The target is the pectinesterase inhibitor domain-containing protein from core genistoids.

Target sequence: MKTFNSLSLILSLQILLFMFSTPSSHAKTFLPNDETLISFTCSRTPYPNLCVGSLILYPGSDRVDMWGLAEIMLDHILKIKANKALEKIQQLQKAGTGPNQGLDSCASKYNEILTIDIPKASAAFQKKDRKGAQDGANAAADKATSCETGFPNQLTLENTNMHGVAANAAAIIGRLHDRQ

Starting minibinder: MTKEEKKEKLKEMKEFLKELAKDLGLPDTPDNVAYLDEDEVDLFGEYFKKRLKEYKEYKKRKKEQ

All structures and binding effects here are computed rather than measured, so they may be mistaken.

## Step 1: Y47T

Y47T, in the binder's second helix, sharply raises predicted affinity over the start and becomes the reference, the design on which later substitutions are made and judged. Tyrosine lies against target L57, Y58 and P59 and hydrogen-bonds to D62, whereas threonine touches only L57. Since fewer contacts do better, the large ring may have been hindering the fit of the helix.

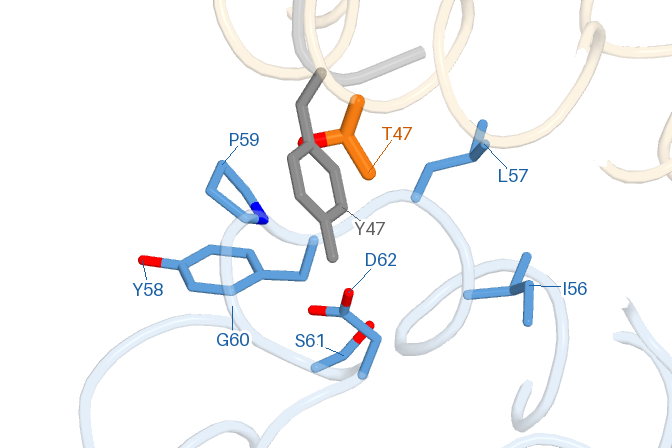
Y47T beside target I56 through D62, with the old side chain gray, the new one orange and target residues blue. Each close-up shows one of several predicted models, with close polar atoms joined by dashes; the text follows the consensus of the predictions, so the two can differ.

## Step 2: T47V

At the same position, T47V scores below the reference. Valine keeps the contact with target L57 and adds P59, but binder M13, F16 and L17 all lose touch with L57. The two side chains are similar in size, which suggests that threonine's hydroxyl matters. Threonine stays.

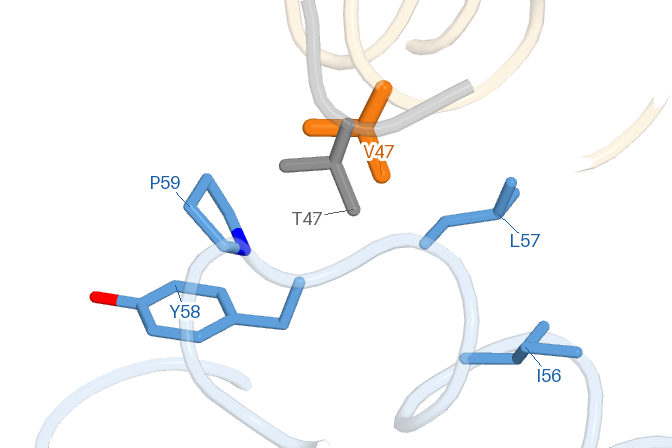
T47V with target I56, L57, Y58 and P59.

## Step 3: F44Y

Predicted affinity rises with F44Y in the second helix, and this variant becomes the reference. Both rings rest on target L57, Y58 and P59. The added hydroxyl shows no new hydrogen bond to the target, so these contacts leave the gain unexplained.

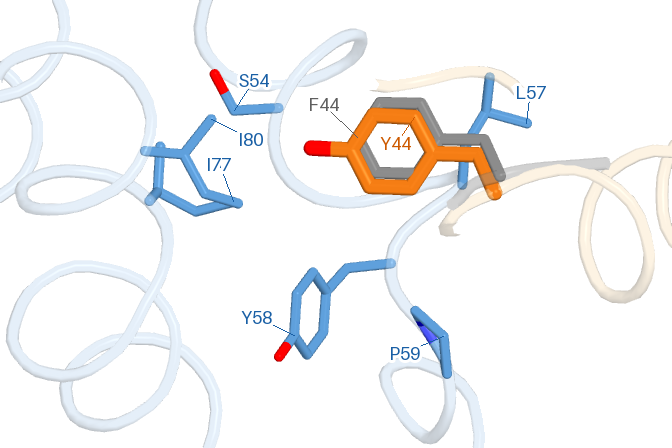
F44Y near target L57, Y58, P59 and I80.

## Step 4: E40D

E40D shortens an acidic side chain in the second helix and scores far above the reference, which it replaces. Glutamate touches target I80 and forms a salt bridge with K81, while aspartate pairs with K84. In the binder's loop, N32 gains packing against target Y47 and hydrogen bonds to N49. The shorter acid may let that loop settle more favorably.

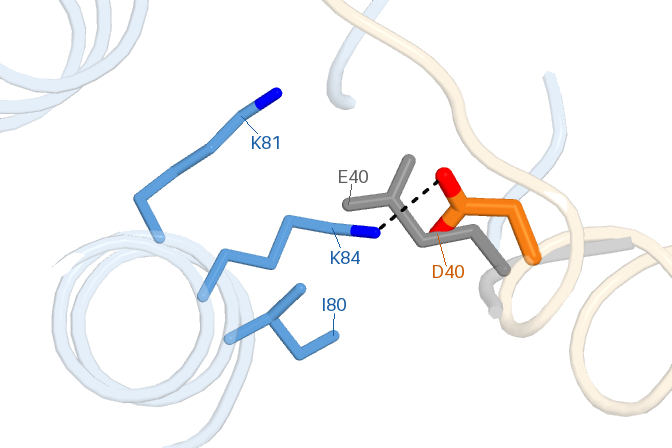
E40D with target I80, K81 and K84.

## Step 5: L43N

Predicted affinity holds about steady with L43N, also in the second helix, and leucine is retained. Asparagine gives up leucine's packing against target I80 and only grazes P59. That hydrophobic contact appears dispensable.

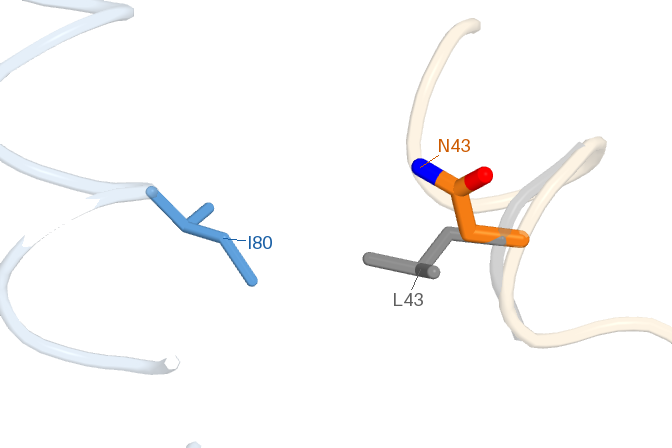
L43N beside target I80.

## Step 6: Y35E

The loop substitution Y35E lowers predicted affinity and is set aside. Tyrosine uses its backbone to hydrogen-bond to target K81 and N161. Glutamate makes a salt bridge with K81 and hydrogen bonds to K84 and N161, but sits near the target's negative E158. Repulsion there, along with a lost bond from binder N32 to target N49, may outweigh the gains.

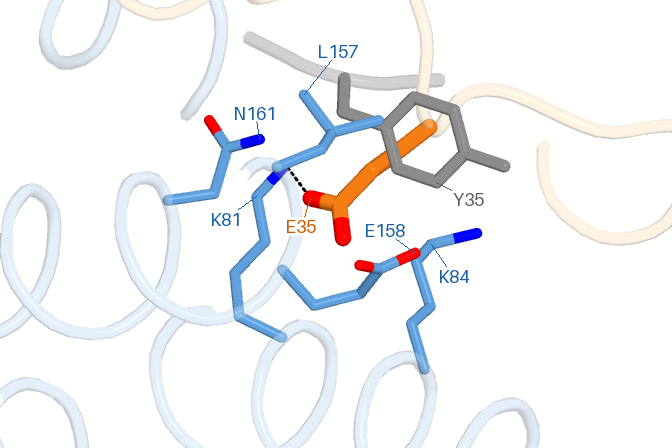
Y35E among target K81, K84, E158 and N161.

## Step 7: L17R

In the first helix, L17R scores below the reference, so leucine stays. Leucine covers target G53 and L57, while arginine finds no lasting partner. A flexible, charged side chain seems poorly suited to this nonpolar patch.

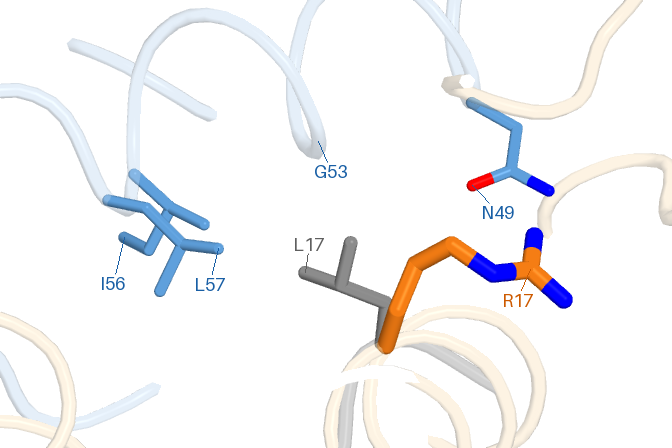
L17R with target N49, G53, I56 and L57.

## Step 8: F16G

Predicted affinity falls steeply with F16G in the first helix, and the substitution is dropped. Phenylalanine leans on target L57, but the glycine variant cannot be placed reliably on the target. Losing the ring and loosening the helix are both plausible causes.

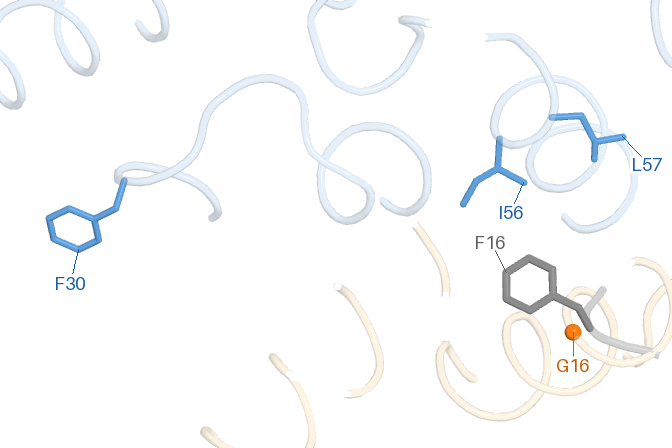
F16G near target F30, I56 and L57.

## Step 9: E54P

E54P, in the second helix, scores about level with the reference and is not carried forward. Glutamate lies close to the like-charged target D62, whereas proline makes no stable target contact. Any relief from repulsion may be offset by proline's strain on the helix.

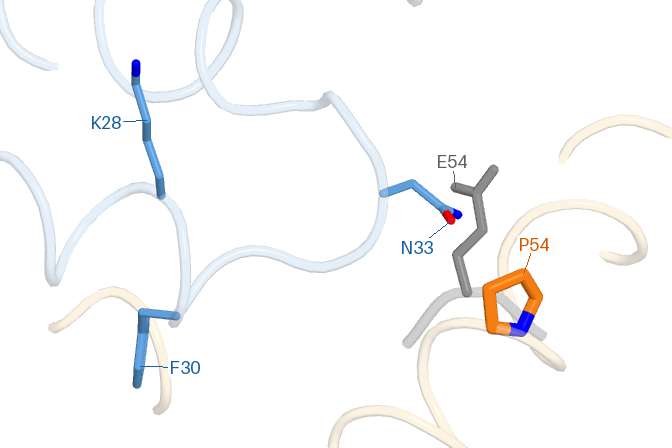
E54P with target K28, F30 and N33.

## Step 10: L24V

With L24V in the first helix, the design scores far below the reference, which stands. Leucine reaches target L31, P32 and V52, while the shorter valine merely brushes S39. Binder F16 and L17 also lose target L57, so leucine's reach may help seat the whole helix.

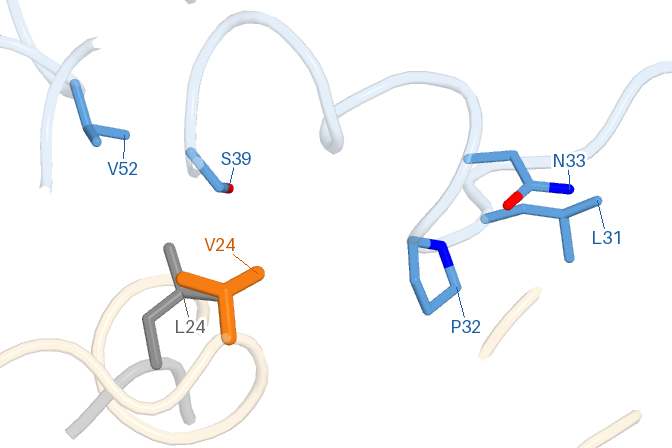
L24V among target L31, P32, S39 and V52.

## Step 11: N32V

N32V in the loop brings a large fall in predicted affinity and is rejected. Asparagine contacts target Y47 and hydrogen-bonds to N49 and L50 through both its side chain and its backbone. Valine still touches N49 and L50 but makes none of those bonds. Nonpolar contact apparently cannot replace this polar network.

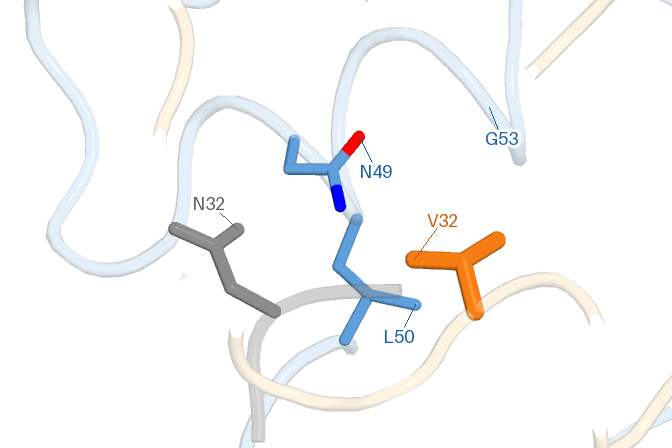
N32V with target N49, L50 and G53, the old binder overlaid on the new pose.

## Step 12: R51W

In the second helix, R51W scores far below the reference, and arginine remains. Arginine lies against target I56 and hydrogen-bonds to its backbone and to S61. Tryptophan keeps the I56 contacts and adds target F30 and D62, but loses S61, and binder N32 loses its bonds to target N49. The rigid ring may shift the binder at the loop's expense.

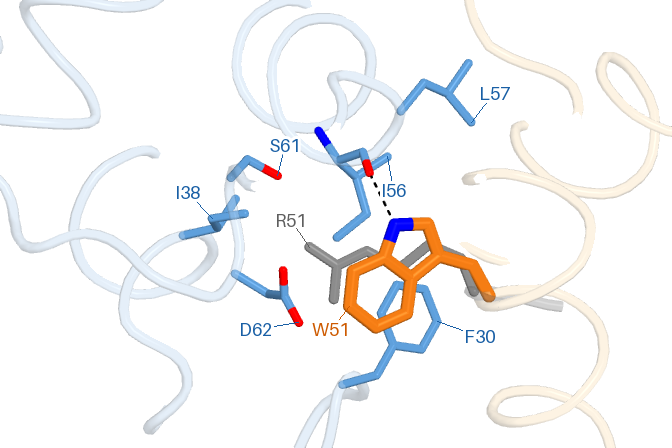
R51W near target F30, I56, S61 and D62.

## Step 13: N32H

Predicted affinity falls with N32H in the loop, so asparagine is kept. Histidine hydrogen-bonds to target N49 and touches L50 and G53, but lacks asparagine's bonds to the L50 backbone. Retaining some polar contact may explain why it costs less than valine.

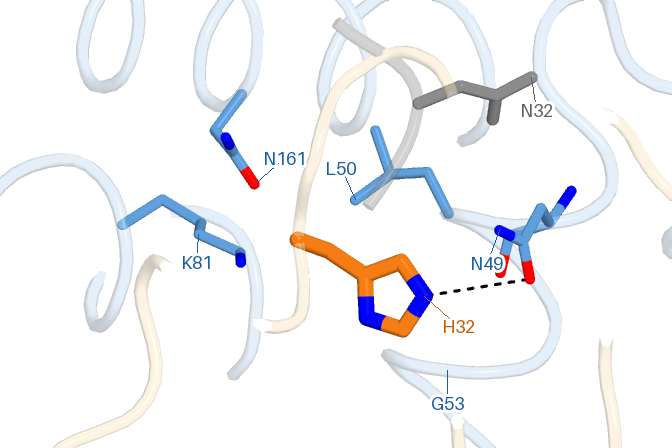
N32H with target N49, L50 and G53, the old binder overlaid on the new pose.

## Step 14: T47Y

T47Y restores the starting residue in the second helix, and predicted affinity falls sharply. Threonine now touches target L57 and P59. Tyrosine adds target Y58 and a hydrogen bond to D62, but binder N32 loses bonds to target N49 and L50. As in step 1, the ring seems to compromise the overall fit, and threonine stays.

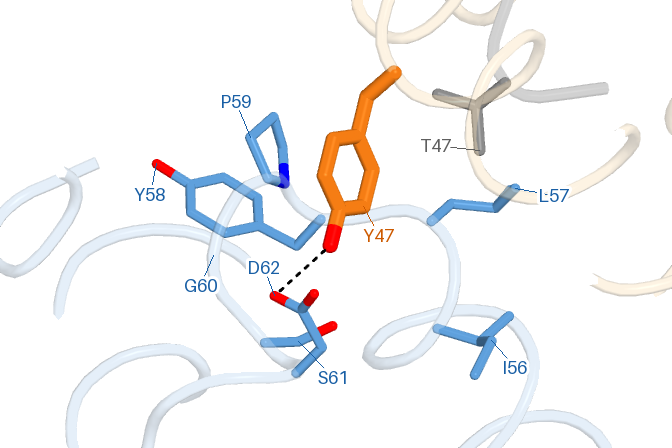
T47Y beside target I56 through D62.

## Step 15: K50Y

K50Y in the second helix leaves predicted affinity essentially unchanged and is not adopted. Lysine forms a salt bridge with target D62 but also sits near the positive R63, while tyrosine has no persistent target contact. The lost attraction and repulsion may roughly cancel.

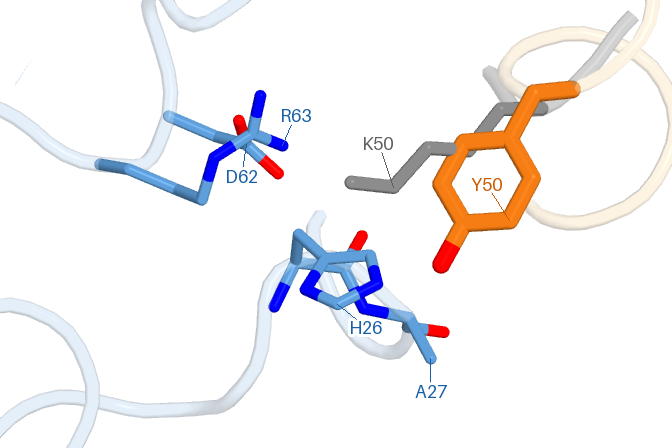
K50Y with target H26, A27, D62 and R63.

## Step 16: F16W

Enlarging a first-helix ring with F16W gives a design that scores far below the reference and is discarded. Tryptophan meets target I56 in place of L57, and binder N32 loses contacts with target Y47, N49 and L50. Together with the glycine result, this suggests a need for a side chain of about phenylalanine's size.

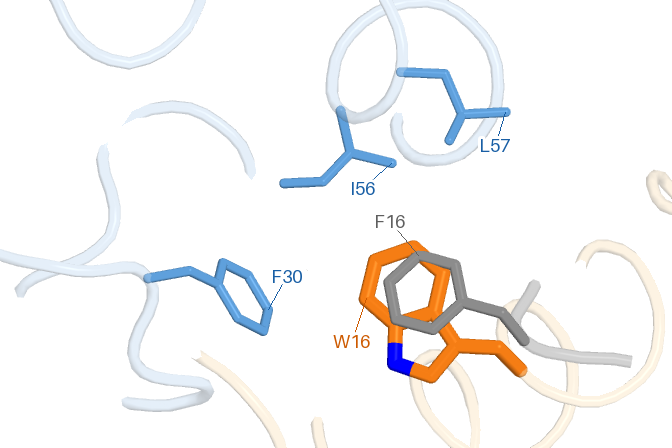
F16W near target F30, I56 and L57.

## Step 17: L17W

Next door, L17W causes a steep fall in predicted affinity, leaving the reference in place. Where leucine touches target G53 and L57, tryptophan spreads over N49, V52, G53 and I56 and hydrogen-bonds to N49. However, binder F16 loses target L57 and binder L20 loses target I56. The bulky ring probably displaces its neighbors.

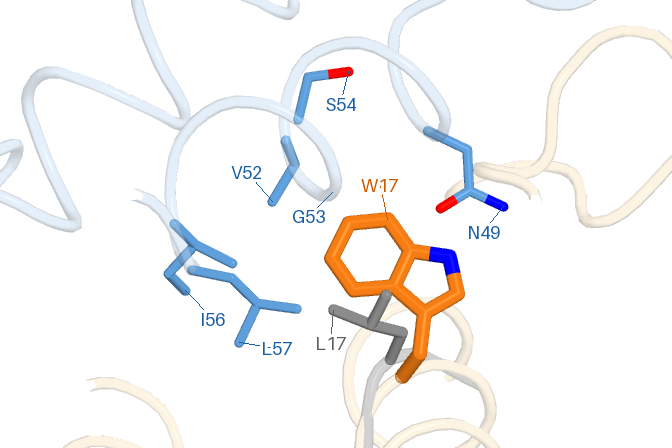
L17W among target N49, V52, G53, I56 and L57.

## Step 18: A34P

The loop variant A34P scores on a par with the reference, and alanine is retained. Proline keeps alanine's contact with target G53 and adds L50, while binder F16 loses target L57. The loop seems to tolerate the rigid residue without net benefit.

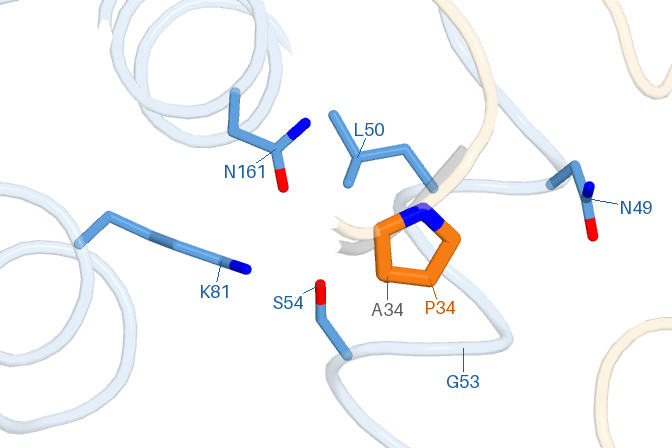
A34P with target N49, L50, G53 and S54.

## What the target wants

The best design combines Y47T, F44Y and E40D. It scores far above the start, and its interface is predicted with confidence.

Final sequence: MTKEEKKEKLKEMKEFLKELAKDLGLPDTPDNVAYLDEDDVDLYGETFKKRLKEYKEYKKRKKEQ

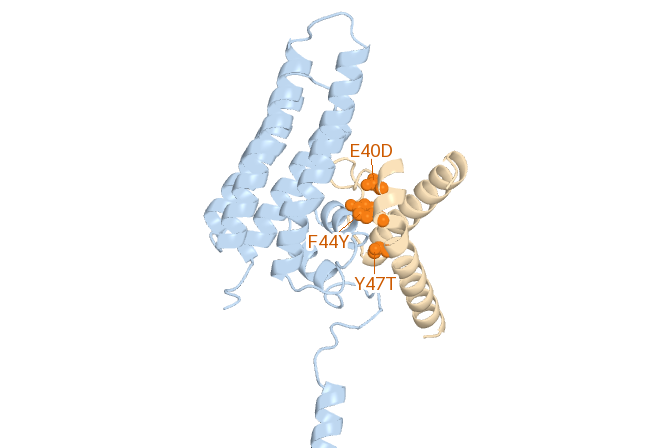
The final complex, with the target pale blue, the binder pale orange and the side chains changed by E40D, F44Y and Y47T as orange spheres.

The predictions favor closely fitted hydrophobic side chains on the binder's first helix: phenylalanine at 16 against target L57, leucine at 17 over target G53 and L57, and leucine at 24 reaching target L31, P32 and V52. In the loop, they favor asparagine at 32, hydrogen-bonded to target N49 and L50.

On the second helix, the preferred residues are aspartate at 40 paired with target K84, tyrosine at 44 across target L57 through P59, a small, polar threonine at 47, and arginine at 51 bonded to target I56 and S61. Binder positions 34, 43, 50 and 54 each tolerate the one substitution tried.

The predictions argue against tryptophan at binder positions 16, 17 and 51, tyrosine or valine at 47, and valine or histidine at 32. They also disfavor glycine at 16, valine at 24, arginine at 17 and an acid at 35 near target E158. Extra contacts at one position often come with losses in the loop or first helix, so a substitution is best judged by its effect on the whole modelled interface.